The target is the phosphonate C-P lyase system protein PhnG from Micrococcales.

Target sequence: MSSTDAIAERQQWMAVLALAEVSELSAAWEAWEEKPQVERIRGPESGIVMVRGRIGSGGDRFNLGEATVVRASVRLSGGPLNEDAFGHSYVLGSNPDHAWYSAVFDGMLATTQLREKVQQAVIRPLQHAHELREAAALADAQSTKVDFLTFAREN

Starting minibinder: SIINPDNLELKLTIKVRPDDDGGKIDAVAIVEVESNDLVLVDMSWEVLDNGTIEITLTLENKDGETEELILEIDFSPFLQ

Predicted structure:
Amino acid sequence: MSSTDAIAERQQWMAVLALAEVSELSAAWEAWEEKPQVERIRGPESGIVMVRGRIGSGGDRFNLGEATVVRASVRLSGGPLNEDAFGHSYVLGSNPDHAWYSAVFDGMLATTQLREKVQQAVIRPLQHAHELREAAALADAQSTKVDFLTFAREN
Amino acid sequence: SIINPDNLELKLTIKVRPDDDGGKIDAVAIVEVESNDLVLVDMSWEVLDNGTIEITLTLENKDGETEELILEIDFSPFLQ
């Protein structure tokens, strides 16, 4: 596997975990068999980051505001693992449980022993669930547009 | 300029992962833009060497004019 493919795969599961609902992550963890032991290394804990902006490449910087971040780092051991693994989640938002579950699955995905199982049993279902939510939101917007256009075309 | 930041609502979803072995961080960013006047037509992000995440949003008005809004979020305090 090329390093570009490995980076893309990691970014894919990072995005899916970030977009997942905490209840979905909790359910996936509860359902997981042969759980590794999880030790908290850092957090979950909250912090603040400044969000700044500029308009165009030459624009002056301005403050847009502050956002809450939750960070978590965990060590995974035992179960199917041959050696300790580490997972991390630094996510905008305020939900410490989301950060914890996300860090745990991130660590499992970083291992060759668990990566494919977590991809198939957790990441792909979560991605599909998110796509269904997006499709439902789009269908509601299209239904509103179609109703309006249909009314406008009735002579 | 076609962008007035006071007329935009931004929802940011950002996840950052420190690299355990190389000291290089990785990130994903997803931005939703809500505006009466503008739509988001492109976005990209880059992790800078100083731990800042730079997100470039290309916004388009009703006349088809485009302009970039560049967001900067400094995660370096959290990557120590």

All structures and binding outcomes here were predicted from models of the complex, and none was measured.

## Variant 1: Ala27Gly and Leu71Glu

Swapping in Ala27Gly and Leu71Glu left a far weaker predicted binder than the starting design, which remained the current lead. Binder Ala27, in strand 2, had only grazed target Gln11 and Met14, as had binder Leu71, in strand 5, with target Arg52, Gly53 and Leu64. The mutant could not be placed reliably on the target. A flexible glycine or a charge replacing leucine could have unsettled these strands, but their effects were not separated.

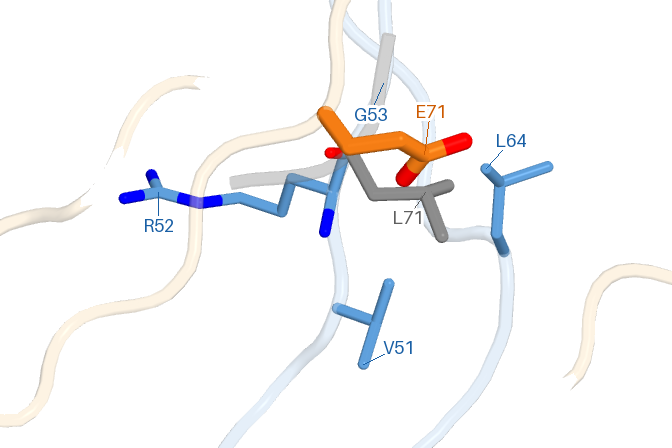
Binder Leu71Glu near target Val51, Arg52, Gly53 and Leu64, with the old side chain gray, the new one orange and target residues blue. Throughout, dashed lines are the polar contacts of just the one model drawn; the text goes by what most predictions agree on, which may be fewer bonds.

## Variant 2: Asp26Ala and Phe78Leu

Asp26Ala with Phe78Leu was predicted to be highly detrimental relative to the current lead. In binder strand 2, alanine gave up Asp26's salt bridge to target Arg10 and hydrogen bond to Gln11. In the binder's terminal loop, leucine kept Phe78's backbone hydrogen bonds but lost its packing against target Gly47, Ile48 and Arg71. Either the missing charge or the smaller hydrophobic surface could have been responsible.

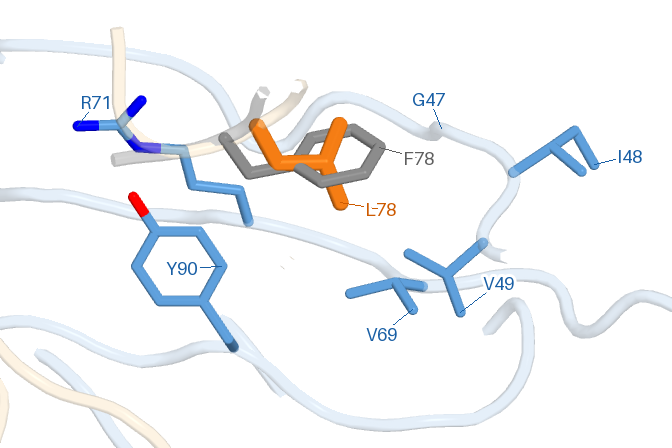
Binder Phe78Leu among target Gly47, Ile48, Val49, Val69, Arg71 and Tyr90.

## Variant 3: Val28Met and Ile70Phe

The Val28Met and Ile70Phe variant lost predicted affinity. Methionine in binder strand 2 still met target Met14 and Ala15 but no longer Gln11, while phenylalanine in strand 5 retained Ile70's contacts with target Arg54 and Gly56. The binder moved, separating its Thr13 from target Ala18 and breaking its Asp26 hydrogen bond to target Gln11. Added bulk at either site may have disturbed the fit.

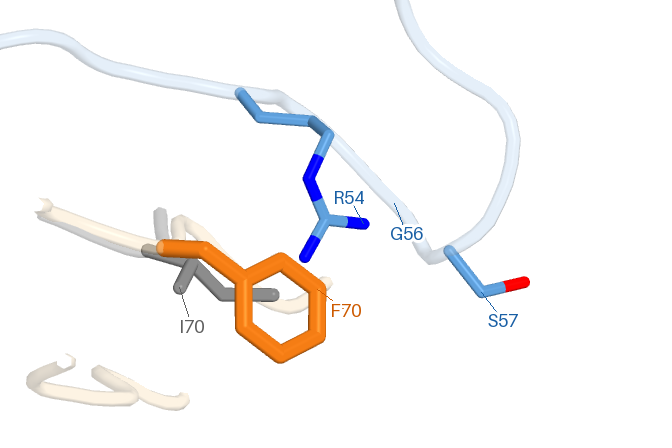
Binder Ile70Phe beside target Arg54, Gly56 and Ser57.

## Variant 4: Thr13Gly

The Thr13Gly change seemed to hurt predicted binding. Threonine in binder strand 1 had rested against Ala18 and Leu19 on a target helix, and glycine made no lasting contact. The loss probably reflected that missing packing, perhaps compounded by trading a good strand former for a flexible residue.

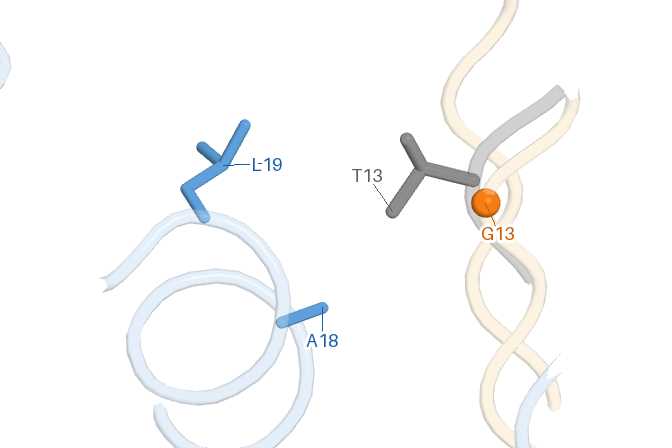
Binder Thr13Gly next to target Ala18 and Leu19.

## Variant 5: Leu12Pro

Introduced into the current lead, Leu12Pro produced a loss in modeled binding. Leucine in binder strand 1 had touched target Val51 and Leu92, whereas proline reached only Leu92. Binder Leu10 picked up target Leu64, but binder Asp26 and Val28 lost contacts around target Arg10 and Gln11. Proline lacks a backbone amide hydrogen and may have distorted the strand just before it paired with the target.

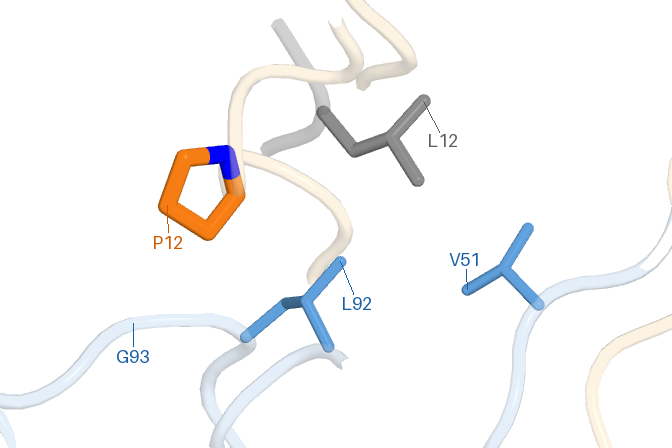
Binder Leu12Pro near target Val51, Leu92 and Gly93.

## Variant 6: Ala27Leu

With Ala27Leu alone, the prediction left the current lead much the better binder. Leucine in binder strand 2 merely brushed target Gln11 and residues 150 to 152. Binder Trp45 gained target Phe151 and Ala152, but binder Asp26 lost its hydrogen bond to target Gln11 and its packing against Arg10, and binder Phe78 left target Ile48. Such scattered changes suggested that the larger side chain altered how the binder sat.

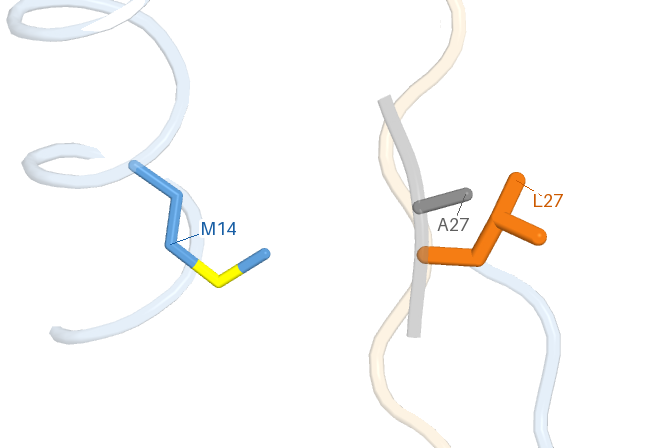
Binder Ala27Leu near target Met14.

## Variant 7: Ile70Trp

Swapping in Ile70Trp gave a much weaker binder in the model. Tryptophan in binder strand 5 kept the backbone hydrogen bond to target Arg54 but lost Gly56. In strand 1, binder Val16 gained packing against target Tyr90, yet binder Ile14 lost both its backbone pairing and its packing with target Leu92. Together with the earlier phenylalanine variant, this suggested that a large ring at position 70 hindered both strands from seating at once.

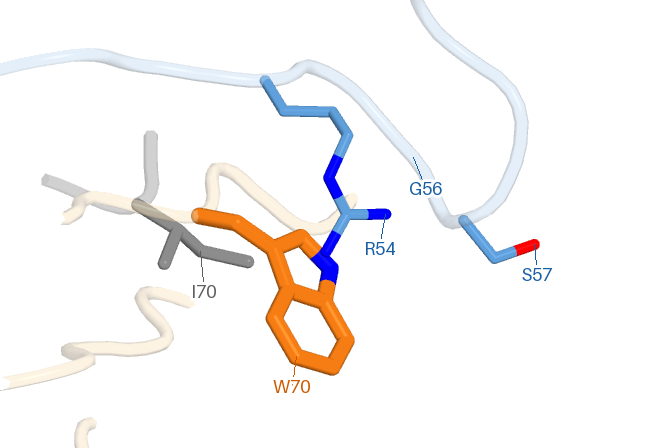
Binder Ile70Trp beside target Arg54, Gly56 and Ser57.

## Variant 8: Pro18Asn

Relative to the current lead, Pro18Asn was predicted to be very detrimental. Proline, at the end of binder strand 1, had lain against target His88 and Tyr90, which asparagine hardly reached. Neighboring binder Arg17 also lost target His88. A rigid, nonpolar ring probably suited these aromatic side chains better than a flexible, polar amide.

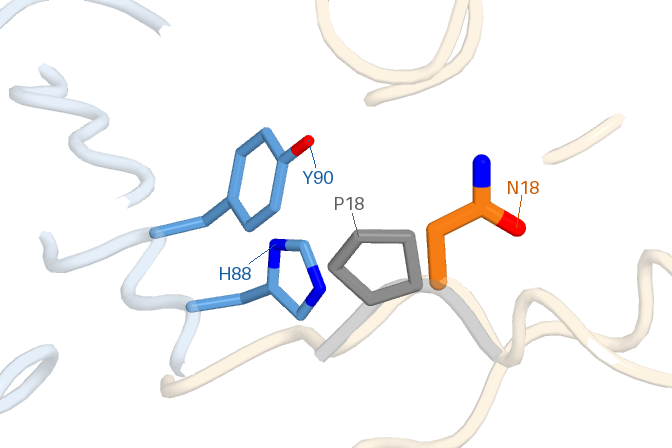
Binder Pro18Asn beside target His88 and Tyr90.

## Variant 9: Arg17Gln

The Arg17Gln variant showed lower computed affinity. Glutamine in binder strand 1 kept the packing against target Arg10, Met14 and His88, but the salt bridge to target Asp106 became a hydrogen bond. Binder Leu12 and Phe75 also lost target Leu92. The ion pair was apparently worth more than any relief from placing a positive charge near target Arg10.

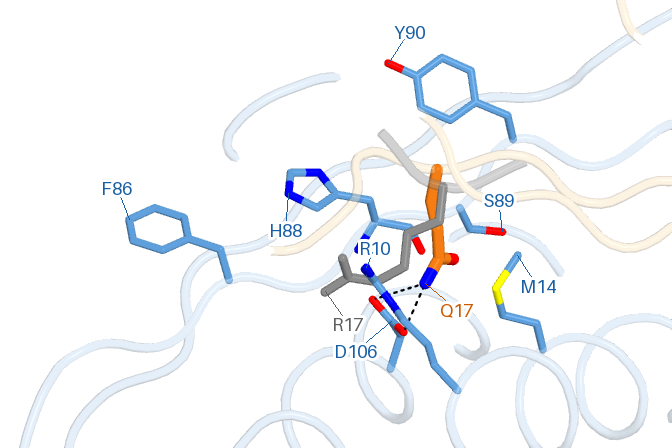
Binder Arg17Gln among target Arg10, Met14, His88, Tyr90 and Asp106.

## Variant 10: Val16Ala

The Val16Ala change seemed to help predicted binding, and this variant became the current lead. Alanine in binder strand 1 preserved the backbone hydrogen bond to target Tyr90 and now also packed against that residue. Binder Phe75 reached target Tyr90 too, and binder Asp20 formed a salt bridge with target Arg10, although binder Asp26 lost target Met14 and binder Phe78 lost target Ile48. The smaller side chain may have let the binder settle more closely around the tyrosine.

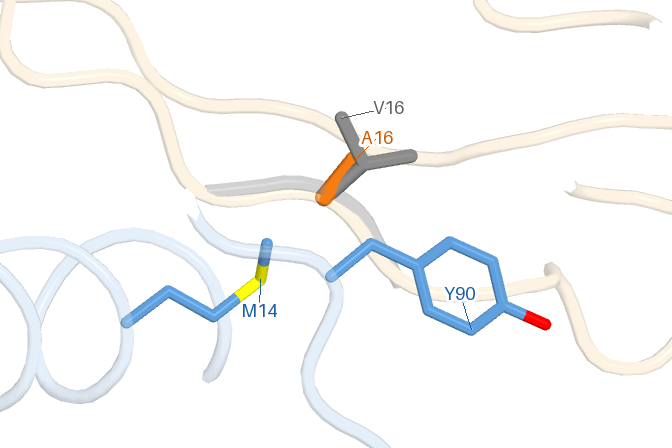
Binder Val16Ala near target Met14 and Tyr90.

## Variant 11: Asp20Glu

Added to the current lead, Asp20Glu produced no net change in predicted binding and was not carried forward. Both acids formed a salt bridge from this binder loop to target Arg10. The loop and the long arginine side chain could presumably absorb the extra length.

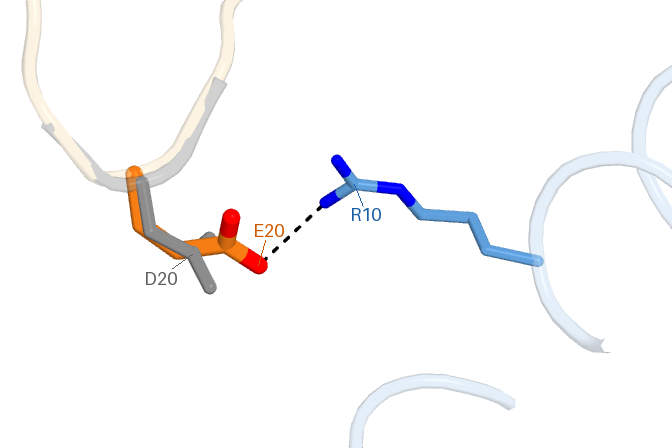
Binder Asp20Glu beside target Arg10.

## Variant 12: Glu9Lys and Leu10Thr

With Glu9Lys and Leu10Thr in place, the model favored the current lead by a wide margin. Early in binder strand 1, neither residue at position 9 held on to the target, and threonine lost Leu10's slight contact with target Leu64. The binder was repositioned, and its Ala27 lost a backbone hydrogen bond the lead had made to target Gln11, while its Phe75 left target Val69. The local contacts did not explain so large an effect.

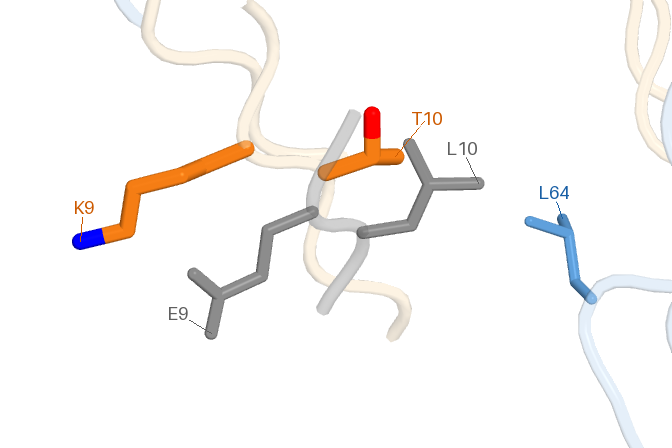
Binder Leu10Thr and Glu9Lys, shown with target Leu64.

## Variant 13: Pro18Val and Val28Leu

Swapping in Pro18Val and Val28Leu left a far weaker predicted binder. Valine at binder position 18 kept target Tyr90 but not His88, and leucine at 28 lost Val28's hold on target Gln11, Met14 and Ala15. The binder sat differently, and its Ile14 no longer paired with the target Leu92 backbone. Neither mutation could be blamed alone, although asparagine at 18 had also weakened the contact with target His88.

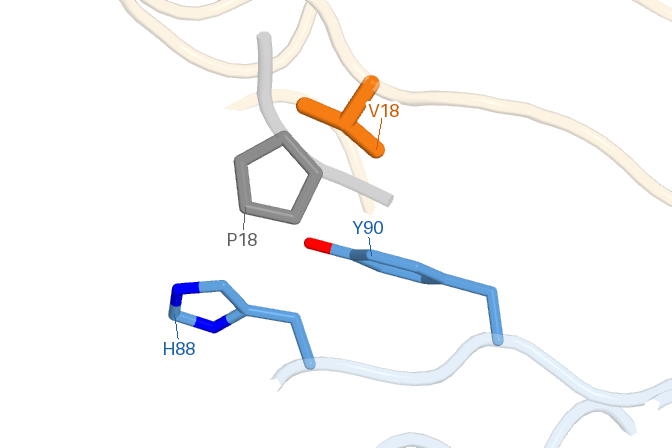
Binder Pro18Val beside target His88 and Tyr90.

## Variant 14: Asp6Ser

Asp6Ser was expected to be strongly detrimental compared with the current lead. Neither side chain at this binder loop position made a persistent target contact. Elsewhere, new contacts appeared with target Lys145, Leu149 and Ala152, while binder Thr13 left target Leu19 and binder Asp26 and Ala27 lost their hydrogen bonds to target Gln11. Aspartate may have helped shape the loop, but no direct contact accounted for the result.

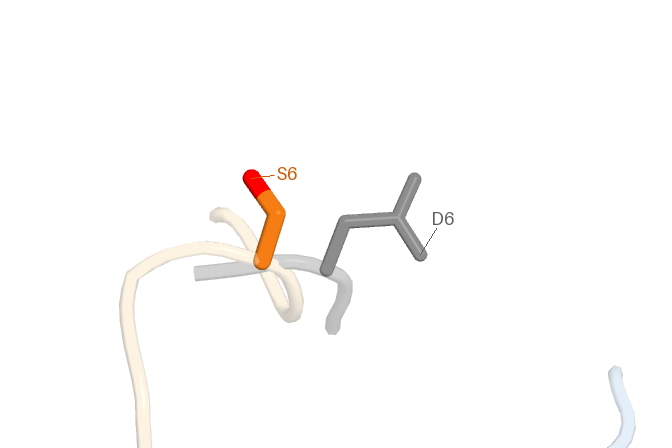
Binder Asp6Ser, with no target residue close enough to be drawn.

## Variant 15: Lys15Leu and Leu69Phe

The Lys15Leu and Leu69Phe variant gained predicted affinity and became the current lead, retaining Val16Ala. In binder strand 1, leucine gave up Lys15's hydrogen bond to target Ser89, kept Met14, Leu17 and Ala18, and added Val91. In strand 5, phenylalanine sat against target Gly53, Arg54, Ile55 and Phe62, a patch that Leu69 had only skimmed. Binder Asp74 also gained a backbone hydrogen bond to target Met50, extending the strand pairing. Both mutations plausibly filled largely nonpolar sites better, but their contributions were not isolated.

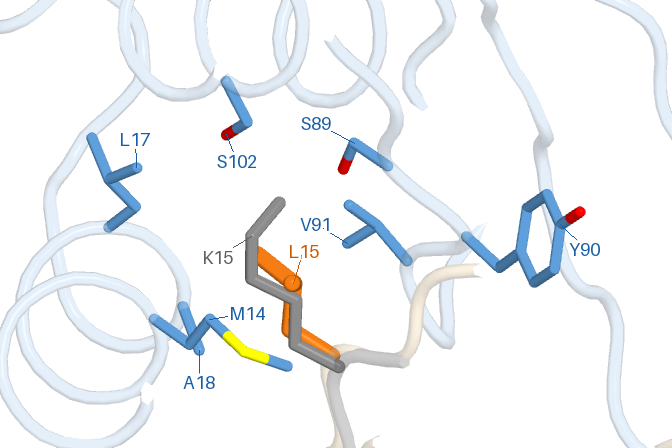
Binder Lys15Leu among target Met14, Leu17, Ala18, Ser89 and Val91.

## Variant 16: Glu67Asp

The Glu67Asp change seemed to do nothing to predicted binding, so the current lead stood. Glutamate in binder strand 5 had leaned on target Ile55, while the shorter aspartate only grazed Ile55 and Gly56. That packing apparently contributed little.

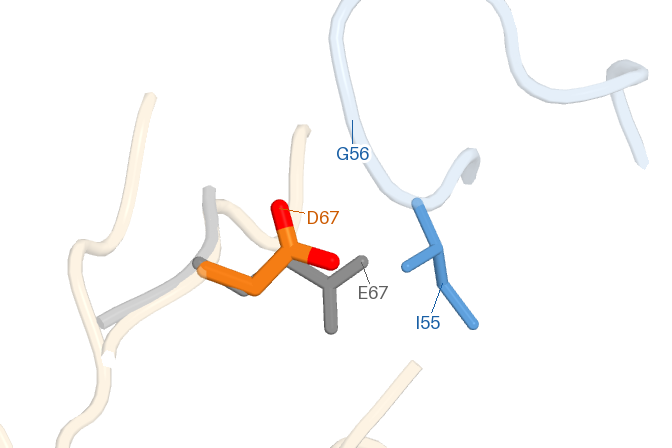
Binder Glu67Asp near target Ile55 and Gly56.

## Variant 17: Glu68Asp

Introduced into the current lead, Glu68Asp left computed binding about the same and was not kept. Both residues paired binder strand 5 with target Gly56 through the backbone, which probably made side-chain length unimportant. Binder Asp26 lost its packing against target Arg10 without evident cost.

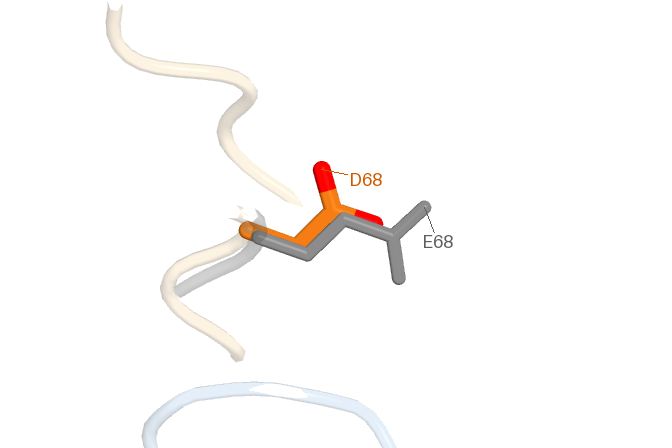
Binder Glu68Asp, with no target residue close enough to be drawn.

## The final design

The best design carried Val16Ala, Lys15Leu and Leu69Phe. It was predicted to bind far better than the starting design, with a confidently modeled interface.

Final sequence: SIINPDNLELKLTILARPDDDGGKIDAVAIVEVESNDLVLVDMSWEVLDNGTIEITLTLENKDGETEEFILEIDFSPFLQ

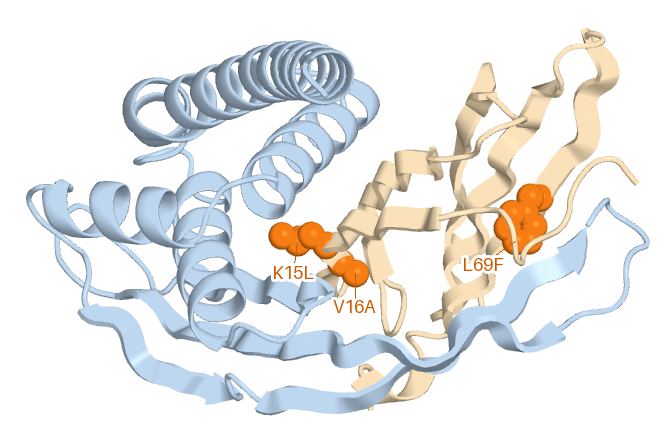
The whole final complex, with the target pale blue, the binder pale orange and the side chains that differ from the start as orange spheres.

## What the target favored

The predictions favored a binder that paired with two target strands. Binder Ile14 and Ala16 hydrogen-bonded to the backbone of target Leu92 and Tyr90, while binder positions 68, 70, 72 and 74 paired with target Gly56, Arg54, Arg52 and Met50.

Nonpolar side chains of the appropriate size were preferred around this pairing: a small alanine at binder position 16, proline at 18 against target His88 and Tyr90, and isoleucine at 70. Leucine at 15 and phenylalanine at 69 were favored as a pair, filling the sites near target Val91 and Phe62. Binder Thr13 and Val28 covered the target helix from Gln11 to Leu19, and binder Phe78 covered target Val49 and Val69, although Val28 and Phe78 were only changed alongside other residues.

Charge complemented the packing. The models favored binder Arg17 opposite target Asp106 and placed acids near target Arg10, namely binder Asp26 and a loop residue, which was Asp19 rather than Asp20 in the final model. Binder Glu54 and Glu72 formed salt bridges with target Arg54, and Glu72 with Arg61 too, but neither was varied. Either acid served at binder positions 20, 67 and 68.

The predictions argued against proline at binder position 12, glycine at 13, and added bulk at 27 or 70. They also discouraged treating residues with little target contact as free to change, since variants at Asp6, Ala27 and the Glu9 and Leu10 pair all suffered large predicted losses. New contacts with the target's C-terminal stretch appeared only in much weaker predicted binders, and did not make up for a loosened hold around target Gln11.